# A nanobody against a universal stress protein

The target was a universal stress protein from Pseudomonadota.

Target sequence: MKILLAVDGSKAAQAATKLAAQMAKALAAPPTLVLMHSDAPLMRRVAAELGLDATRKYHEGNSNLALKPSRAVLKRAGVAFEEKTTVGDPAESITKAAKAGKFDLVIMGSHGRTALSSVLLGSVANKVLSQSTVPVLVVR

Starting nanobody, numbered sequentially like the target: QVQLVESGGGLVQPGRSLRLSCAASGYDYIIVLMAWYRQAPGKQRELVASIFYDGSAKYADSVKGRFTISRDNGKNTVYLQMNSLKPEDTAVYYCNVLPQGYWGQGTQVTVSS

Predicted complex (target, then binder):
Amino acid sequence: MKILLAVDGSKAAQAATKLAAQMAKALAAPPTLVLMHSDAPLMRRVAAELGLDATRKYHEGNSNLALKPSRAVLKRAGVAFEEKTTVGDPAESITKAAKAGKFDLVIMGSHGRTALSSVLLGSVANKVLSQSTVPVLVVR
Amino acid sequence: QVQLVESGGGLVQPGRSLRLSCAASGYDYIIVLMAWYRQAPGKQRELVASIFYDGSAKYADSVKGRFTISRDNGKNTVYLQMNSLKPEDTAVYYCNVLPQGYWGQGTQVTVSS
């Protein structure tokens, strides 16, 4: 079983990570778990102001900080995982990675870091559900 | 909610110093890149300085050697130490959390004899 766990460092992403860890420990055979972050691209003007090296450092920094809480959860649970980072629209990147990697399941949080609690689902989760051909588990 | 609050502006004589601060709140994570911009009347807003969470910084040519940007990652707070102020430094100064479009109300810096 191959699971794509998409995170952004939010509380919902941490909840999604905890559920993924519980599932991994409950399965008869350990799943292949890939921990993924997709960082939204900078606007072209902003990237030009920063320059190529600074833009790369910016995206690497964002991904490292987004992955850090989920790394801690998975390591503490004794769950093996691989990491994947991309720069691109998060919903498109998640759905593309899930299909290309022949994943059986996508796990993600219902809301991101800045999503209002009054909305039903965050914009990324909503788009992934509408675009994905792979089953999606959304965690509250 | 995400909020940016600038402070430390004022009216000073040429050659004097000011220290600006900006507290970013409503974030539950470390902000990778913070910056100061300024806008003089009738001019476009310009980047003054930027700083990564590891402390590496970049400056506009017009302020190099006079201004120093710094940050406190634990508080998501960015500072701008402005030394040897000149009349051309007169502007509203804004902090920004790149790349999002979040802006504070700004703080006025006026350098006049």
């Amino acid at each position: 079983m191959k699971i794509l766990l998409a995170v952004d460092g939010s509380k919902a992403a941490q909840a999604a990570t905890k559920l993924a860890a519980q599932m991994a420990k409950a399965l008869a055979a350990p799943p292949t778990l890939v921990l993924m972050h997709s960082d939204a691209p900078l606007m072209r003007r902003v990237a030009a102001e920063l320059g190529l090296d600074a833009t790369r450092k910016y995206h690497e920094g964002n991904s490292n900080l987004a992955l850090k809480p989920s790394r801690a959860v998975l390591k503490r649970a004794g769950v093996a995982f691989e990491e994947k980072t991309t720069v691109g629209d998060p919903a498109e990147s998640i759905t593309k990675a899930a299909k290309a990697g022949k994943f059986d399941l996508v796990i993600m949080g219902s809301h991101g870091r800045t999503a209002l609690s009054s909305v039903l689902l965050g914009s990324v989760a909503n788009k992934v559900l509408s675009q994905s051909t792979v089953p999606v588990l959304v965690v509250r | 909610q995400v909020q940016l609050v600038e402070s430390g502006g004022g009216l000073v004589q040429p050659g004097r110093s000011l220290r600006l601060s900006c507290a970013a709140s409503g974030y539950d994570y470390i902000i990778v890149l913070m910056a100061w911009y300024r806008q003089a009347p009738g001019k476009q807003r310009e980047l003054v300085a930027s700083i990564f969470y590891d402390g590496s910084a970049k400056y506009a040519d017009s302020v190099k050697g006079r201004f120093t940007i710094s940050r406190d990652n634990g508080k998501n707070t960015v500072y701008l130490q402005m030394n040897s102020l000149k009349p051309e430094d007169t502007a509203v100064y804004y902090c920004n959390v790149l790349p999002q479009g979040y802006w504070g109300q700004g703080t006025q810096v006026t350098v006049s004899s």

All structures were computed, so every effect on binding is a prediction, not a measurement.

## The CDRs around target Lys57 and Tyr58

The first mutant was F52M+Y102R. In CDR2, Phe52 had rested against target Ala54, Lys57 and Tyr58, while Tyr102 in CDR3 grazed target Thr114. Relative to the starting design, the pair was predicted to bind worse. No reliable pose emerged; losing the phenyl ring may have cost packing, but neither replacement was tested alone.

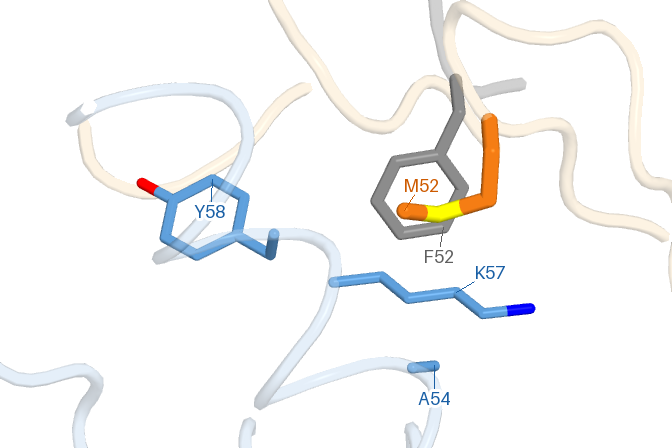
F52M beside target Ala54, Lys57 and Tyr58, with the old side chain gray, the new one orange and target residues blue. Each close-up shows one of several predicted models, with close polar atoms joined by dashes; the text follows the consensus of the predictions, so the two can differ.

L98I+G101D altered CDR3, where Leu98 had made a backbone hydrogen bond with target Tyr58 and Gly101 had no lasting contact. With these replacements the modelled complex strengthened, and the mutant became the reference, the best design so far and the base for further changes. Ile98 lightly touched target Leu42, Val46, Leu50 and Tyr58, Asp101 brushed target Met43, and binder Tyr53 gained packing against target Leu65. Isoleucine may have suited that hydrophobic patch, though Asp101 could also have contributed.

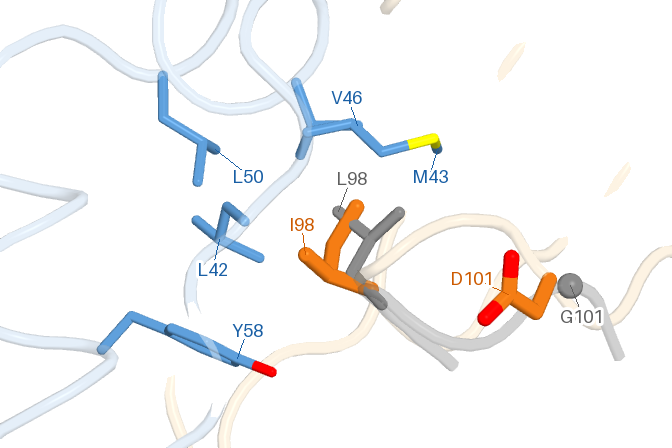
L98I+G101D with target Leu42, Met43, Val46, Leu50 and Tyr58.

D54A removed the CDR2 carboxylate that formed a salt bridge with target Lys57. Against the reference, it lost heavily on predicted binding. The nanobody could no longer be placed with confidence, suggesting that this charge pair anchored it.

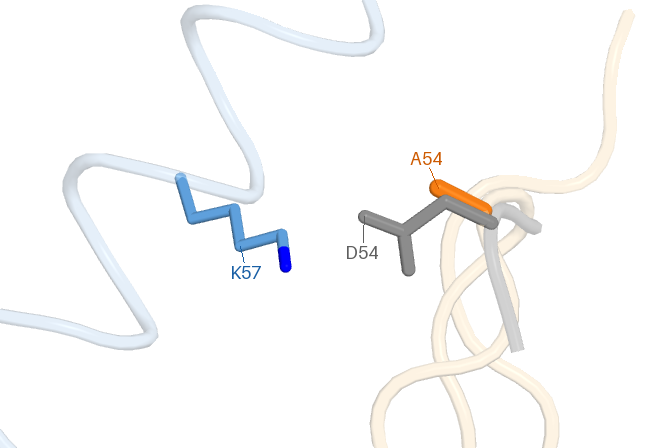
D54A, overlaid on the reference pose, with target Lys57.

D54S+K58L replaced the same bridging aspartate along with binder Lys58, which had skimmed target Leu50. Compared with the reference, this mutant was expected to bind far worse. Its pose was uncertain. A serine hydroxyl was presumably no substitute for the charge, although Leu58 may have added to the loss.

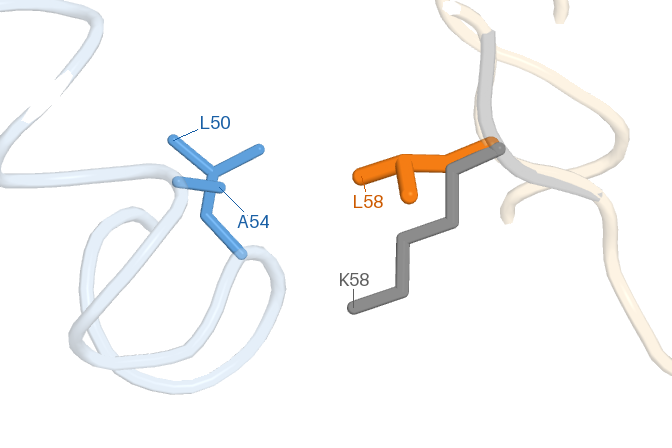
K58L, overlaid on the reference pose, with target Leu50 and Ala54.

## The edges of the interface

Y29L+Y53R exchanged two binder tyrosines: Tyr29 in CDR1 had lain against target Arg113, and Tyr53 in CDR2 against target Leu65. Owing to the pair, the complex was predicted to weaken. There was no dependable pose to inspect, but either ring may have offered a broad packing surface that its replacement lacked.

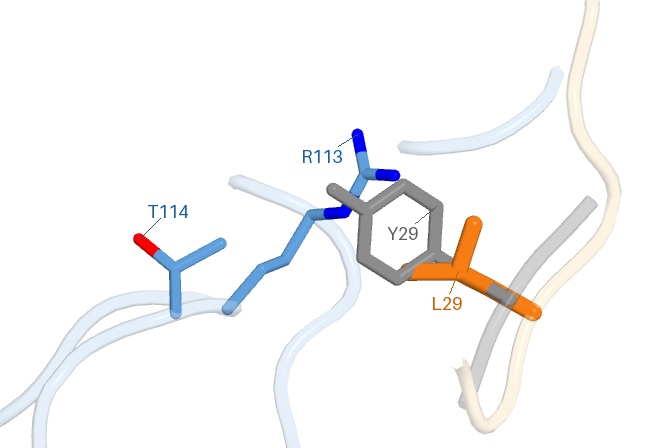
Y29L with target Arg113 and Thr114.

K58R kept the positive charge where the binder's lysine had only just reached target Leu50. Against the reference, it won on computed binding, and it was carried forward. Arg58 packed against target Ala54, plausibly because its longer side chain and flat guanidinium group reached the helix more easily.

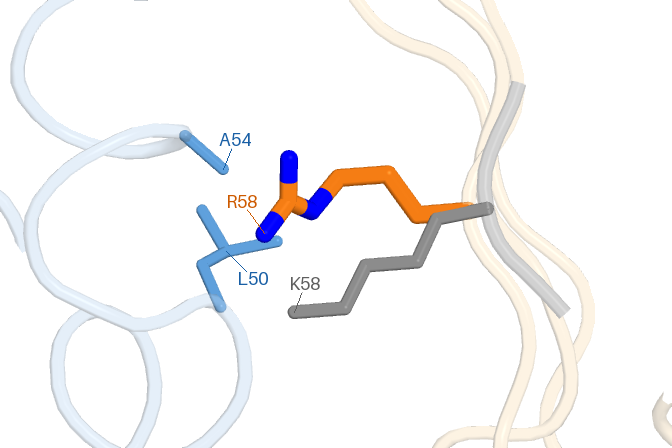
K58R with target Leu50 and Ala54.

Q100N shortened a CDR3 side chain that had no persistent contact with the target. Relative to the reference, it was predicted to bind better, so it was kept. Asn100 found no partner either. Elsewhere, binder Arg58 gained a salt bridge to target Asp53, while Ser56 lost its hydrogen bond to target Lys57 and Ile98 its packing against target Val46. The benefit was presumably indirect, as no local contact explained it.

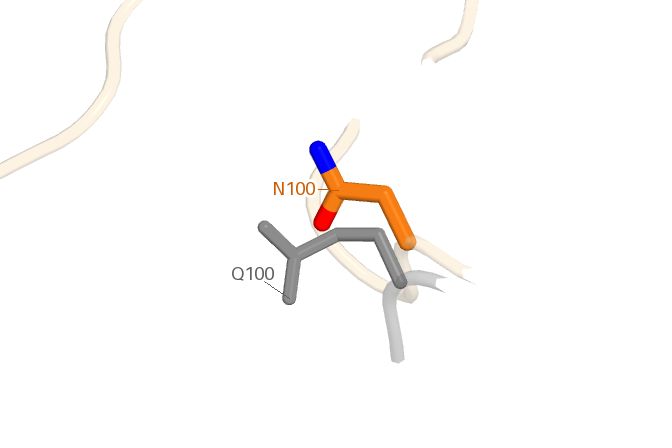
Q100N, with no target residue near enough to draw.

## The helical face around target Tyr58

F52H+R58D+P99F changed the binder's ring over target Ala54, Lys57 and Tyr58, its arginine paired with target Asp53, and its CDR3 proline against target Leu42. With all three replacements, the predicted complex weakened sharply. No trustworthy pose remained. Asp58 could have repelled target Asp53, but the polar histidine or bulky Phe99 might equally have been responsible.

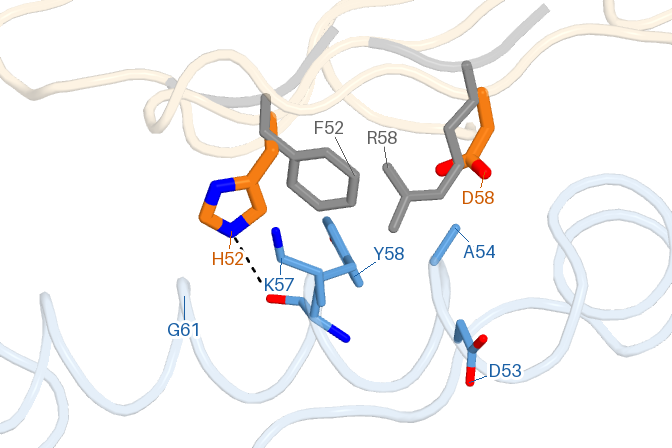
F52H+R58D with target Asp53, Ala54, Lys57, Tyr58 and Gly61.

V32Y enlarged a CDR1 valine nestled against target Tyr58, Gly61 and Asn62. Against the reference, it was expected to lose on binding. Tyr32 kept the first two contacts but traded Asn62 for target Leu65. Binder Tyr29 reached target Thr114 and Ser56 regained its hydrogen bond, yet the Arg58 salt bridge broke. The surface over Gly61 probably fitted valine, and a large ring may have shifted the nanobody.

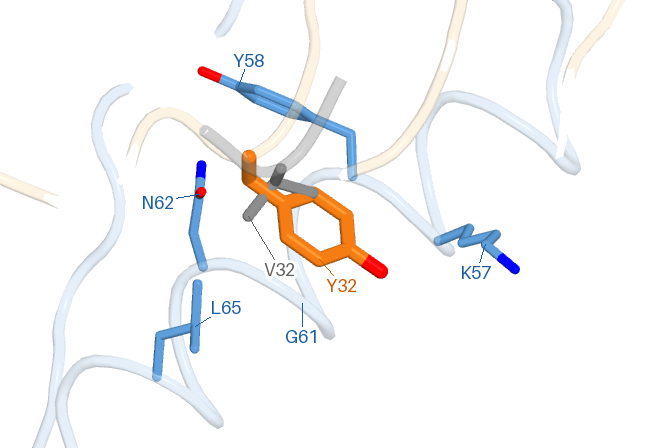
V32Y with target Lys57, Tyr58, Gly61, Asn62 and Leu65.

F52W+R58K enlarged the ring against target Ala54, Lys57 and Tyr58 and returned the partner of target Asp53 to lysine. Relative to the reference, the pair was predicted to bind far worse, and it gave no convincing pose. The models had already favored arginine over lysine here, and the indole may also have been too large.

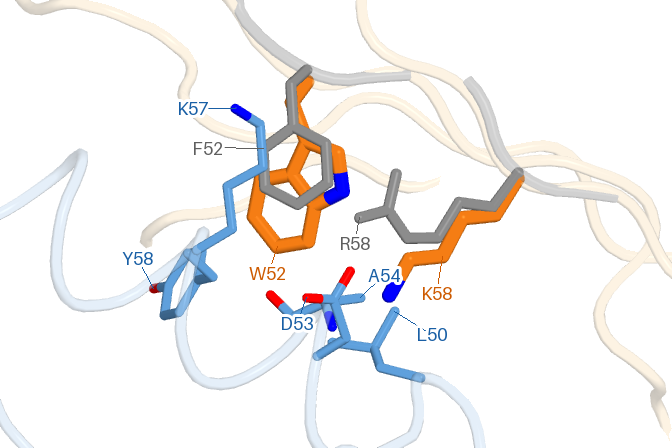
F52W+R58K, overlaid on the reference pose, with target Leu50, Asp53, Ala54, Lys57 and Tyr58.

I98H put an imidazole where the CDR3 isoleucine had lightly touched target Leu42, Val46, Leu50 and Tyr58. Owing to this replacement, the modelled complex weakened. His98 packed against all but Leu50, Ser56 recovered its hydrogen bond, and binder Arg45 made a backbone hydrogen bond with target Arg45. However, framework Tyr37 lost its hydrogen bond to target Glu49, and the Arg58 salt bridge disappeared. Burying a polar ring among hydrophobic residues may have cost more than the packing repaid.

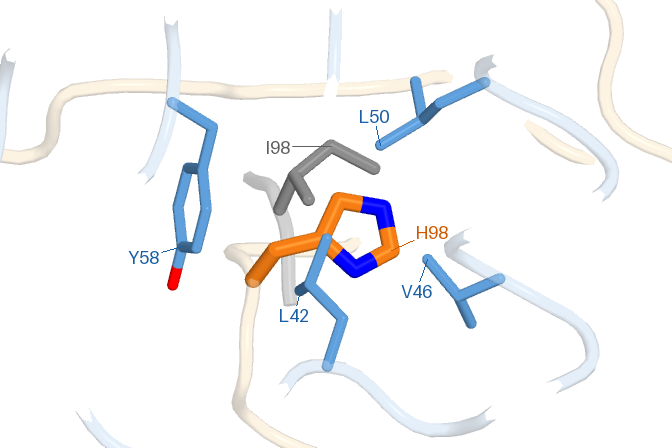
I98H with target Leu42, Val46, Leu50 and Tyr58.

## The CDR1 and CDR2 contacts

Y29W+F52L+R58L replaced the tyrosine against target Arg113, the phenylalanine over target Ala54, Lys57 and Tyr58, and the arginine bridging to target Asp53. Against the reference, the trio lost on predicted binding. Trp29 still met Arg113, Leu52 retained only Lys57, and Leu58 settled against target Leu50. Binder Tyr53 and Ile98 gained packing against target Gly61 and Val46 respectively, but Ile30 left target Leu65 and the Asp54 salt bridge broke. Thinner packing at position 52 and the loss of both charge pairs plausibly outweighed the gains.

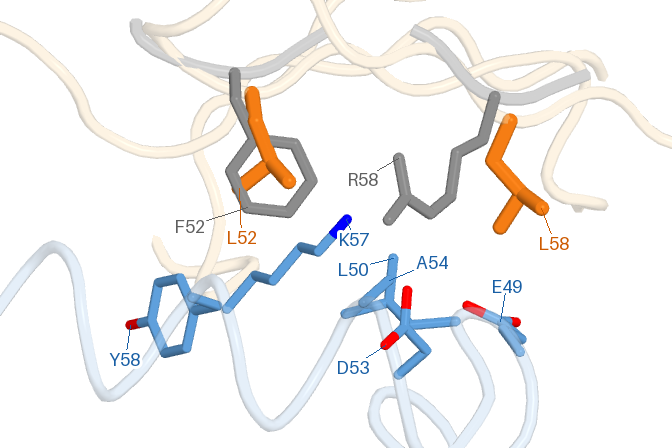
F52L+R58L with target Glu49, Leu50, Asp53, Ala54, Lys57 and Tyr58.

L33M+F52Y altered two binder residues touching target Tyr58: Leu33, which also met target Leu50, and Phe52, which also covered Ala54 and Lys57. Compared with the reference, the mutant was expected to bind much worse. Its placement was unresolved. The added hydroxyl or the more flexible methionine may have disturbed a close fit.

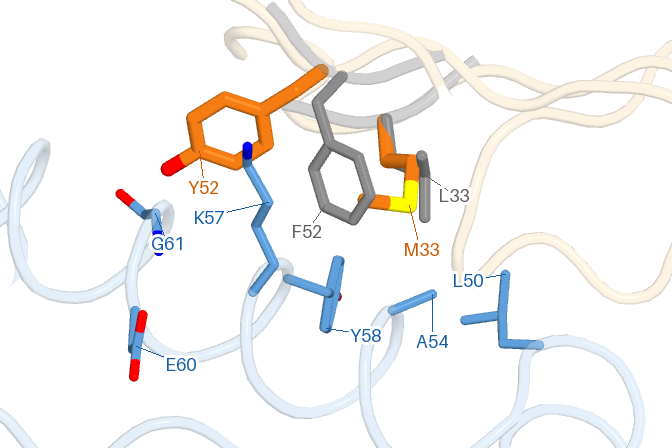
L33M+F52Y with target Leu50, Ala54, Lys57, Tyr58, Glu60 and Gly61.

D54P put proline in place of the aspartate paired with target Lys57. Owing to this replacement, the complex was predicted to weaken greatly, and no reliable pose was found. Proline may have strained CDR2, but the similar result with alanine pointed to the missing carboxylate.

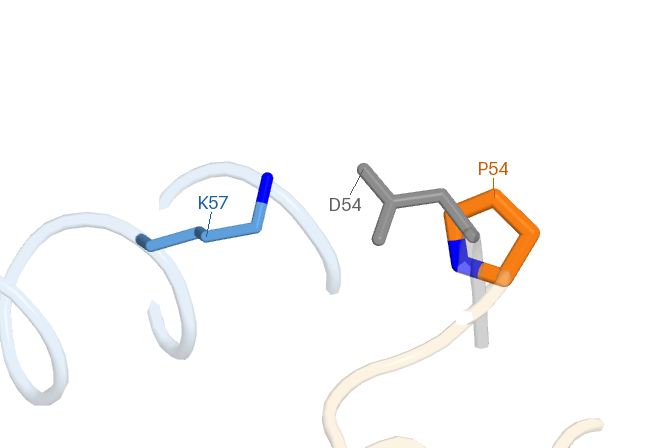
D54P, overlaid on the reference pose, with target Lys57.

## CDR3 and the flanking contacts

R58N+I98L replaced the arginine paired with target Asp53 and the isoleucine grazing target Leu42, Val46, Leu50 and Tyr58. Against the reference, the pair lost on computed binding. Asn58 made no lasting contact, while Leu98 packed against Val46 and Tyr58. Binder Ser56 regained its hydrogen bond, but Tyr37 lost its bond to target Glu49. Asparagine was probably too short to reach the helix, though leucine may have shared the cost.

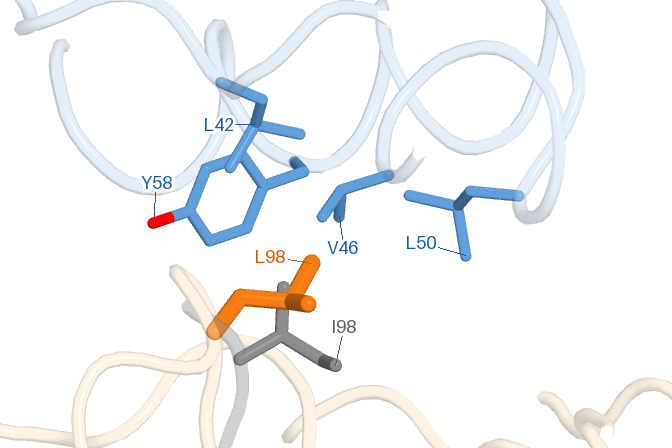
I98L with target Leu42, Val46, Leu50 and Tyr58.

D28T+A57P+P99G changed one residue in each CDR. Asp28 and Ala57 had no stable contacts, whereas Pro99 lay against target Leu42. Relative to the reference, the mutant was predicted to bind better, and it was kept. Thr28 hydrogen-bonded to the backbone of target Arg113, Pro57 had no regular partner, and Gly99 brushed target Leu42 and Tyr58. Binder Tyr29 gained packing against target Thr114 and Ile98 against Leu42; the Ser56 bond returned and the Arg58 salt bridge was lost. The new CDR1 bond, a stiffer CDR2 or a freer CDR3 could each have helped.

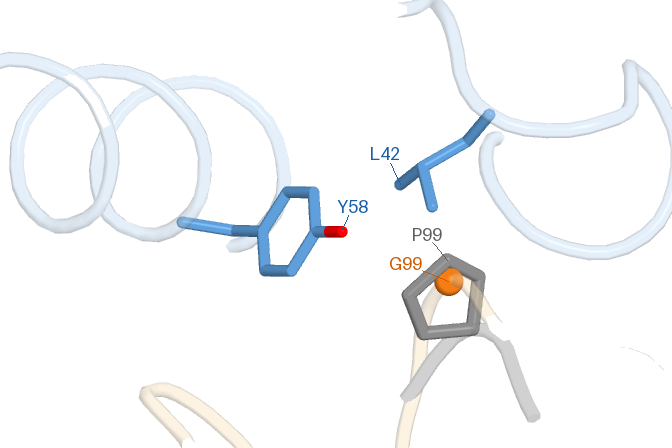
P99G with target Leu42 and Tyr58.

## The whole interface

The best design carried D28T+A57P+K58R+L98I+P99G+Q100N+G101D. It was predicted to bind far better than the start, with a confidently modelled interface.

Final sequence: QVQLVESGGGLVQPGRSLRLSCAASGYTYIIVLMAWYRQAPGKQRELVASIFYDGSPRYADSVKGRFTISRDNGKNTVYLQMNSLKPEDTAVYYCNVIGNDYWGQGTQVTVSS

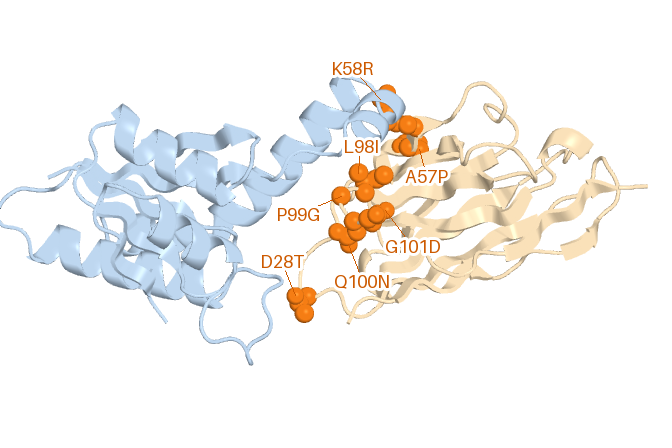
The final complex, with the target pale blue, the binder pale orange and side chains that differ from the start as orange spheres.

The predictions favored a binder that covers the helical surface around target Tyr58 with closely fitting hydrophobic side chains: a small Val32, aliphatic Leu33 and Ile98, and the plain ring of Phe52. Every mutant that replaced Phe52 was predicted to fare worse, although each carried other changes.

Among polar contacts, the clearest preference was for Asp54 opposite target Lys57. Arginine was favored at binder position 58, where it finally packed against target Ala54 and hydrogen-bonded to the Leu50 backbone, so its reach may have mattered more than its salt bridge. Around this center, binder Thr28 and Tyr29 held the target's Arg113 loop, Ile30 met target Leu65, and framework Tyr37 and Leu47 met target Glu49.

The models argued against removing the charge at binder position 54, adding a large ring at 32 or placing a polar ring at 98, even when such changes brought new contacts.